# Fitting a nanobody to an MPN domain

How does a protein cover an oily patch without stranding the polar groups around it? This site, on an MPN domain-containing protein from Spirochaetota, sets phenylalanine, leucine and methionine side chains close to charged residues and exposed backbone. The binder is a nanobody, numbered sequentially rather than by an antibody scheme. All structures and binding effects here come from computer prediction, not laboratory measurement.

Target: MTLSVCMMMTMYPTVYFNTTGAIMKEKELQKLKKDALIMLLKEKMTASKPNDIVTYVKNNVVFDWNVENLILVILNASSQILSTEIISIGTINKSLVSIPYIFRQIFLCPKSYAFVLLHNHPSGNINPSDEDNQITRKLKESSNLMGIEMVDHIIITELDYYSYNSNAQM

Starting nanobody: QVQLVESGGGLVQAGGSLRLSCAASGSISFIDYMGWYRQAPGKQRDFLAVISREGNARYADSVKGRFTISRDNAKNTAYLQMNSLKVEDTAVYYCAAIQLTPDGDVYWGQGTQVTVSS

This is the structural model for those sequences.
């Protein structure tokens, strides 16, 4: 069973088991707790500006630059990154189907407060499309309704990025 | 068609408590989220709290610790327990039923007045 950082944070207060459910020896459990703490420390990064998010994603999320990837970054109230998740892979119609999934992941993440949406343009063009603008508008409206801060939408390429927030487009 | 009716509003002294209810009815099979909002005269509608079907709740910072949202899925009803009320809490309180499907909508109630006197 593959666990996200948010899922691991949820599990440590209450449950001792591995991916198979087998009861663990005390020494193995102590190692798992230590490894989980190290993982949490590595993932706690304060994201005070768009470049912080872009750098984090490029260094910590593995994806194919030749296709469009939609990436969700969940933040706590102190702007620390709690998790990242690839929401969609391949050409996306920016349909409303992705919005329910985004909010479910945020609600499942303990201490979540805000999020950043990213996607790459394989073409190398950082400019938003009309579809990018539409999904950004709808997601921002939904975030206000749900009491969750949408901090930014960032379009990335291997060389550059476009931040909606920095360009006063949200 | 989904219809929401808020109840439980009224006049209360500062420091007091009120419990609001919001009953959803009509052609509904499933409500993903229910939420509470308020609007004071001349101001925009403010988010207060939202709760998922699973019972996971989120609150605005201004009401954390004083307000508690809950829901009864069998009755399609949400509740807002408001404690330690302040004059600044005076507003019309609105309930919403929120469906996050491609065809889903946000359904609003008519609002209920809450007035907190000093």
């Amino acid at each position: 069973m593959t666990l996200s950082v948010c899922m691991m944070m949820t599990m440590y207060p209450t449950v001792y088991f591995n991916t198979t459910g087998a009861i663990m020896k005390e020494k193995e459990l102590q190692k798992l707790k230590k490894d989980a703490l190290i993982m949490l420390l590595k993932e706690k990064m304060t994201a005070s500006k768009p470049n912080d998010i872009v750098t984090y994603v490029k260094n910590n999320v593995v994806f194919d630059w030749n296709v469009e990837n939609l990436i969700l970054v969940i933040l706590n109230a102190s702007s620390q990154i709690l998790s990242t998740e690839i929401i969609s892979i391949g050409t996306i119609n920016k349909s409303l189907v992705s919005i329910p999934y985004i909010f479910r992941q945020i609600f499942l993440c303990p201490k979540s407060y805000a999020f950043v949406l990213l996607h790459n343009h394989p073409s190398g063009n950082i400019n938003p499309s009309d579809e990018d603008n539409q999904i950004t508008r709808k997601l921002k409206e939904s975030s206000n309704l749900m009491g969750i801060e949408m901090v930014d939408h960032i379009i990335i390429t291997e060389l550059d990025y476009y931040s909606y927030n920095s360009n006063a487009q949200m | 068609q989904v219809q929401l009716v808020e109840s439980g509003g009224g006049l209360v002294q500062a420091g007091g408590s009120l419990r609001l209810s919001c009953a959803a009815s009509g052609s509904i099979s499933f409500i993903d989220y229910m939420g509470w909002y308020r609007q004071a005269p001349g101001k925009q509608r403010d988010f207060l709290a939202v709760i998922s079907r699973e019972g996971n709740a989120r609150y605005a910072d201004s009401v954390k610790g004083r307000f508690t949202i809950s829901r009864d899925n069998a009755k399609n009803t949400a509740y807002l327990q408001m404690n330690s009320l302040k004059v600044e809490d005076t507003a019309v309180y609105y309930c919403a039923a929120i469906q996050l499907t491609p065809d889903g909508d946000v359904y609003w109630g008519q609002g209920t007045q809450v007035t907190v006197s000093s």

Each variant is compared with its parent, the best design up to that point.

## The three binding loops

What happens when the binder's aspartate 32 goes to asparagine and threonine 101 to glycine? Predicted affinity decreases sharply, and the variant cannot be placed reliably. Asp32 in CDR1 has no consistent target contact, and Thr101 in CDR3 only grazes the target's Pro100. These contacts do not explain the loss, though glycine may loosen the loop.

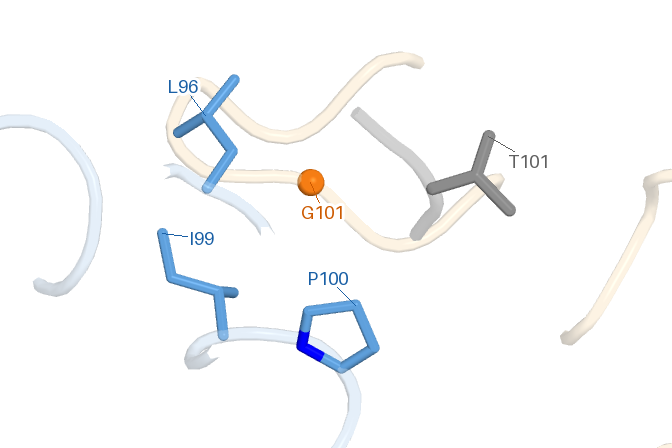
Threonine 101 to glycine, overlaid on the parent's pose near target Leu96, Ile99 and Pro100, with the old side chain gray, the new orange and the target blue. In every panel, a dashed line is a polar contact in that particular model; the text goes by what most predictions agree on, which may be fewer bonds.

What about glutamate 54 to aspartate, again with threonine 101 to glycine? This pair is predicted to impair binding severely, leaving no dependable pose. Glu54 in CDR2 forms a salt bridge with target Arg104, and aspartate offers the same charge with less reach. The glycine common to both variants is a suspect, but is never tested alone.

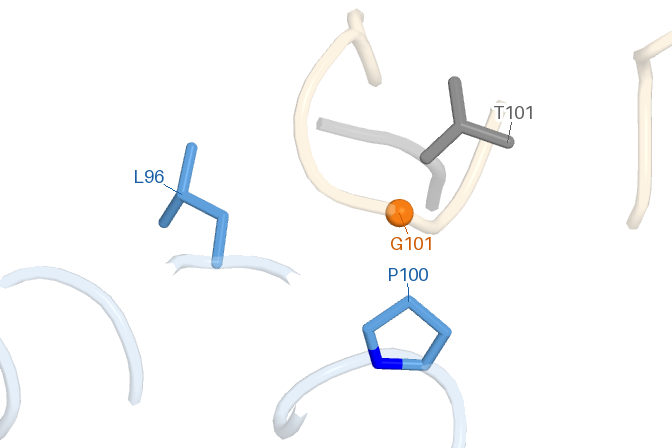
Threonine 101 to glycine, overlaid on the parent's pose near target Leu96 and Pro100.

How do asparagine 56 to leucine and glutamine 99 to isoleucine fare? Predicted affinity increases, and this variant becomes the parent. Position 56 in CDR2 lies against target Phe107 before and after, and leucine plausibly suits that ring better than a polar amide does. The binder's position 99 makes no lasting contact in either form, although it could still affect CDR3's shape.

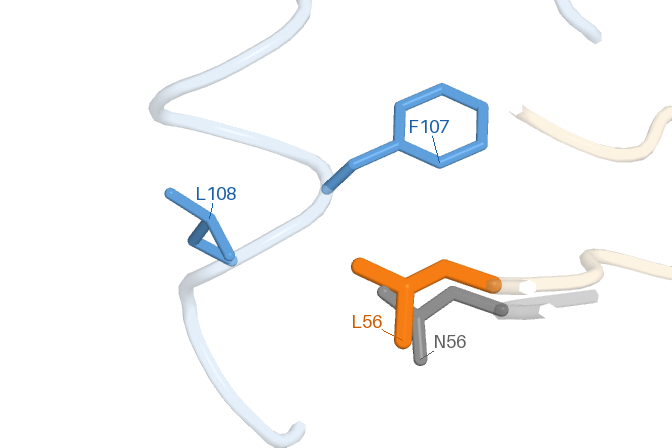
Asparagine 56 to leucine, beside target Phe107 and Leu108.

What follows from isoleucine 98 to valine and leucine 100 to glutamine in CDR3? The predicted loss of affinity is large, and the pose becomes uncertain. In the parent, Ile98 lightly meets target Leu145 and Met146, while Leu100 nestles among target Ile99, Pro100, Phe103 and Met146. An amide in that nonpolar cluster seems the likelier problem, though the smaller valine may contribute.

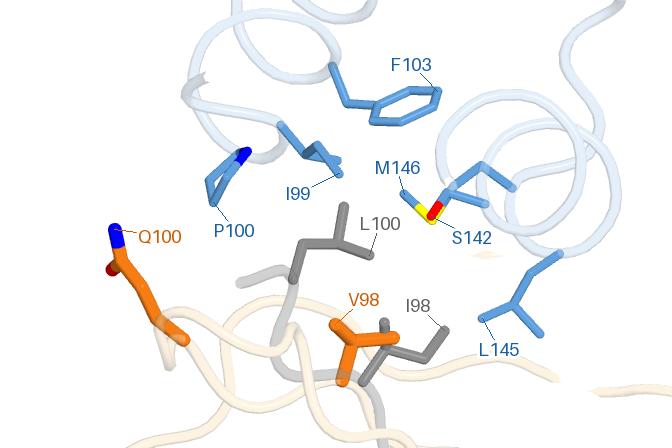
Leucine 100 to glutamine and isoleucine 98 to valine, overlaid on the parent's pose near target Ile99, Pro100, Phe103, Leu145 and Met146.

## CDR2 and the tip of CDR3

What does arginine 58 to tyrosine do alongside threonine 101 to serine? The edits are predicted to impair binding greatly, with no reliable placement. Arg58 in CDR2 lies along target Phe107 and Ile148 and hydrogen-bonds to Ser112, including its backbone. A rigid ring probably cannot copy that flexible reach. Thr101 only brushes target Ile99, but its edit cannot be ruled out.

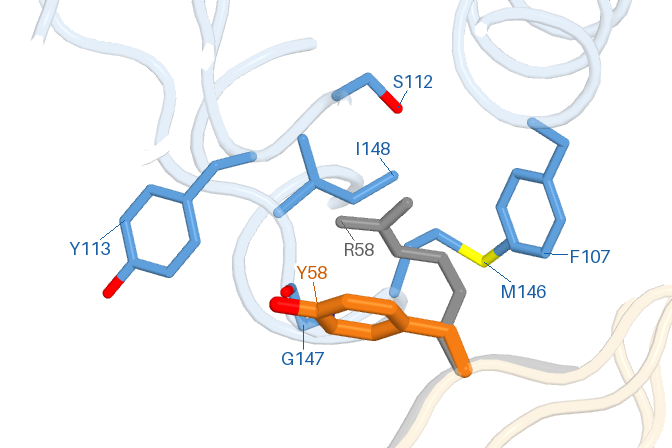
Arginine 58 to tyrosine, overlaid on the parent's pose near target Phe107, Ser112 and Ile148.

And serine 52 to methionine with arginine 58 to leucine? Predicted affinity decreases steeply, and no convincing complex emerges. Leucine is nonpolar like arginine's stem, but its side chain cannot hydrogen-bond to target Ser112. Ser52 just reaches target Phe107, so the larger methionine might also crowd the interface.

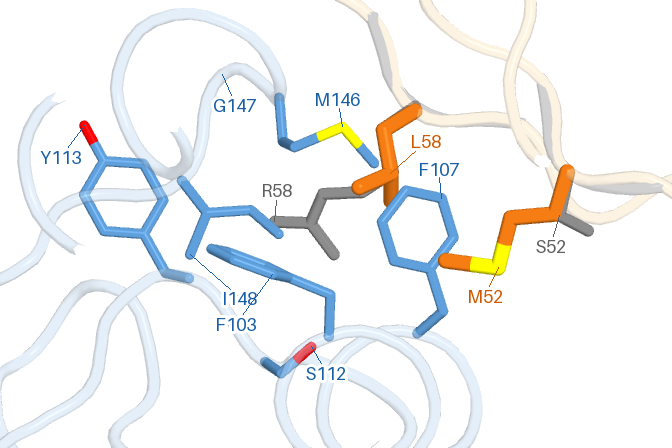
Arginine 58 to leucine and serine 52 to methionine, overlaid on the parent's pose near target Phe103, Phe107, Ser112 and Ile148.

How does the design respond to glutamate 54 to aspartate with glycine 104 to valine? The pair is predicted to improve binding and is carried forward. Asp54 keeps the salt bridge to target Arg104. Val104 in CDR3 skims target Ile99 and Ser142, where glycine had no regular contact, and the binder's Asp103 gains a salt bridge to target Lys138. Valine may steady the loop, though neither edit is isolated. Aspartate's acceptance here adds to the suspicion about the earlier glycine at 101.

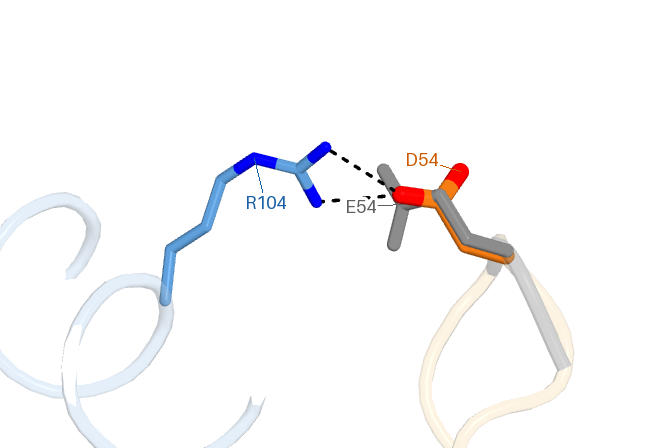
Glutamate 54 to aspartate, beside target Arg104.

What comes of valine 50 to aspartate and leucine 56 to phenylalanine? Predicted affinity decreases greatly, and the binder's position is left in doubt. In the parent, Val50 rests on target Phe107 and Met146, and Leu56 on target Phe107 and Leu108. Burying a charge at 50 is probably costly, and the bulkier ring at 56 may fit poorly too.

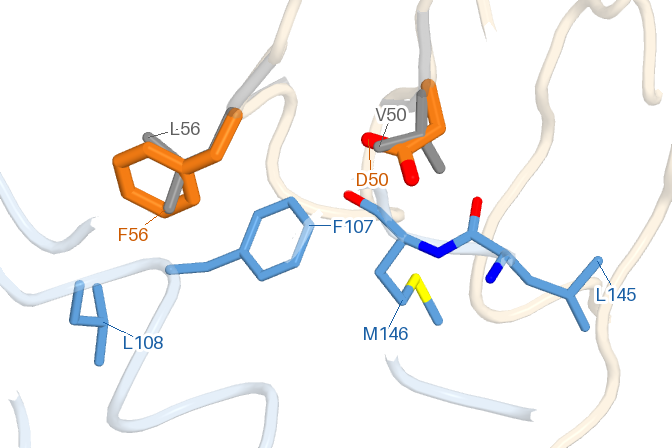
Valine 50 to aspartate and leucine 56 to phenylalanine, overlaid on the parent's pose near target Phe107, Leu108, Leu145 and Met146.

Where do arginine 58 to glutamine and leucine 100 to proline lead? They are predicted to impair binding heavily, with no trustworthy pose. Glutamine is uncharged and shorter than arginine, so it may not span target Phe107, Ile148 and Ser112. Proline constrains CDR3's backbone and removes the leucine that reaches target Phe103 and its neighbours. Either edit could be responsible.

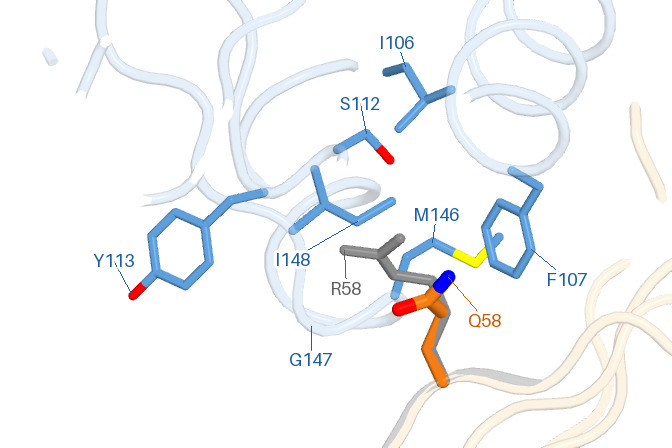
Arginine 58 to glutamine, overlaid on the parent's pose near target Phe107, Ser112 and Ile148.

## The rim of the patch

What is the effect of proline 102 to tryptophan and aspartate 103 to glutamine? Predicted affinity decreases, so the parent stays. Target Lys138 has a hydrogen bond to the backbone of Pro102 and a salt bridge to Asp103, and the variant loses both. Trp102 only grazes target Val97, Ile99 and Lys138, and Gln103 merely brushes the lysine. These glancing contacts seem a poor exchange for two polar bonds.

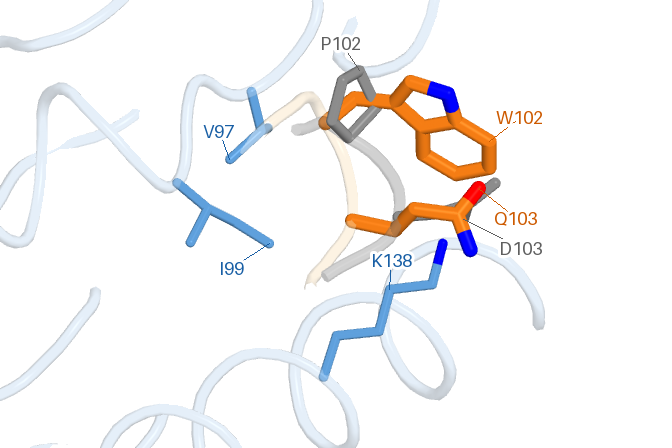
Proline 102 to tryptophan and aspartate 103 to glutamine, beside target Val97, Ile99 and Lys138.

What about phenylalanine 30 to glycine with arginine 58 to lysine? Predicted affinity increases, making this the new parent. Lys58 keeps arginine's contacts with target Phe107, Ile148 and Ser112, while position 30 in CDR1 has no consistent contact either way. Elsewhere, the binder's framework Asp61 gains a hydrogen bond to target Tyr113, and its Ile98 settles against target Leu145. The slimmer lysine may allow a closer fit, but the glycine could contribute too.

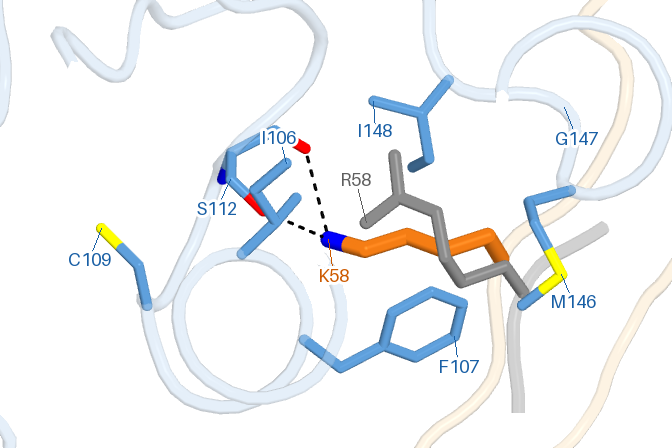
Arginine 58 to lysine, beside target Phe107, Ser112 and Ile148.

How do aspartate 54 to tyrosine and valine 106 to tyrosine compare with this parent? A large decrease in affinity is predicted, without a dependable pose. The first edit removes the charge that pairs with target Arg104. The second puts a broad ring where a compact CDR3 valine meets target Leu145. Lost attraction, crowding or both could explain the result.

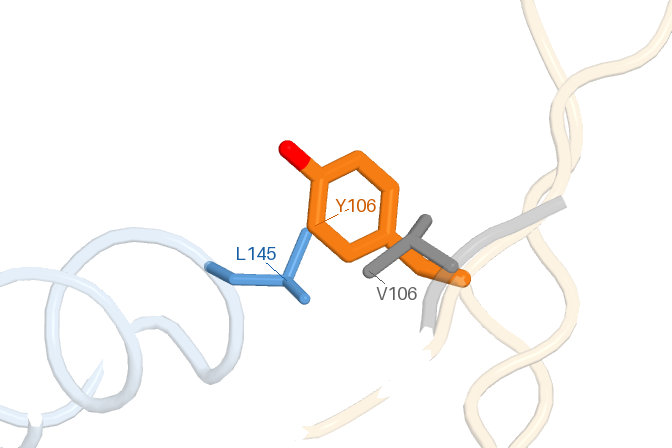
Valine 106 to tyrosine, beside target Leu145.

## CDR1 over Phe107 and Met146

What happens with tyrosine 33 to serine and aspartate 103 to histidine? Predicted affinity decreases drastically, and the complex is no longer well defined. Tyr33 covers target Phe107 and Met146, a span serine is probably too small to fill. Histidine also removes the negative charge facing target Lys138, so two separate contacts are disturbed at once.

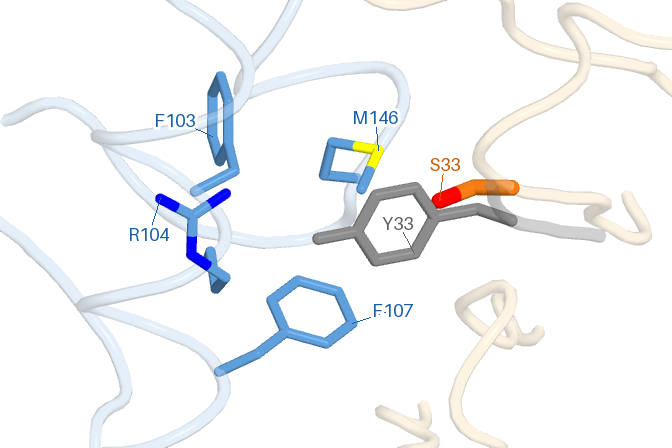
Tyrosine 33 to serine, beside target Phe103, Arg104, Phe107 and Met146.

And tyrosine 33 to histidine with lysine 58 to arginine? This variant is predicted to impair binding. His33 still meets target Phe107 and Met146, and Arg58 keeps lysine's partners, but the binder loses the Asp61 bond to target Tyr113 and Ile98's close fit against target Leu145. Both appeared when lysine came in, which suggests a link, although histidine's smaller, more polar ring may also matter.

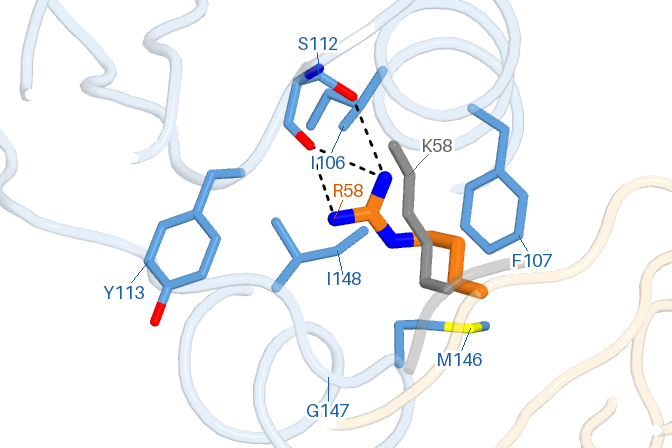
Lysine 58 to arginine, beside target Phe107, Ser112, Tyr113 and Ile148.

What results from tyrosine 33 to arginine and lysine 58 to serine? Predicted affinity decreases sharply, with no reliable placement. Arginine brings a charge to target Phe107 and Met146, close to the like-charged Arg104. Serine is probably too short to reproduce lysine's reach past target Ile148 to Ser112.

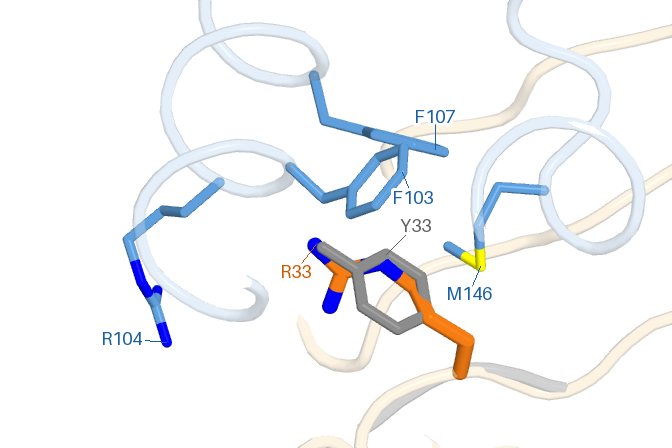
Tyrosine 33 to arginine, overlaid on the parent's pose near target Phe103, Arg104, Phe107 and Met146.

## The whole interface

The best design is the variant that introduced Gly30 and Lys58, which also inherits Asp54, Leu56, Ile99 and Val104. Its modelled interface is confident, and it is predicted to bind far better than the starting nanobody.

Final nanobody: QVQLVESGGGLVQAGGSLRLSCAASGSISGIDYMGWYRQAPGKQRDFLAVISRDGLAKYADSVKGRFTISRDNAKNTAYLQMNSLKVEDTAVYYCAAIILTPDVDVYWGQGTQVTVSS

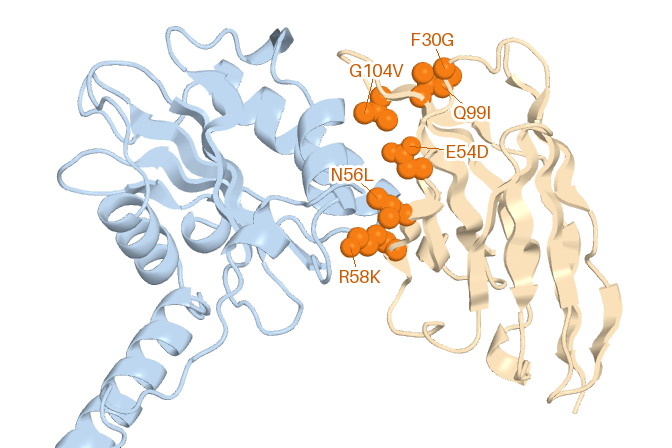
The final complex, with the target pale blue, the binder pale orange and side chains that differ from the start as orange spheres.

So what does this target want? Because the edits came in pairs, single-position preferences are inferences. The predictions favor nonpolar cover for target Phe103, Phe107, Leu145 and Met146, supplied by the binder's aromatic Tyr33 and aliphatic Val50, Leu56, Ile98, Leu100 and Val106. The binder's framework Tyr37, Phe47 and Trp108, never edited, add to that cover, and Tyr37 also hydrogen-bonds to the backbone of target Leu145.

At the rim, the predictions favor acidic side chains at binder positions 54 and 103, facing target Arg104 and Lys138, and Asp61 beside target Tyr113. Binder position 58 suits a long, flexible, positive side chain that reaches target Ser112, with lysine in the best design. They argue against putting charges or small polar groups in the oily centre, swapping its aliphatic side chains for large rings, removing the rim's charges, or replacing the binder's Thr101 with glycine or serine.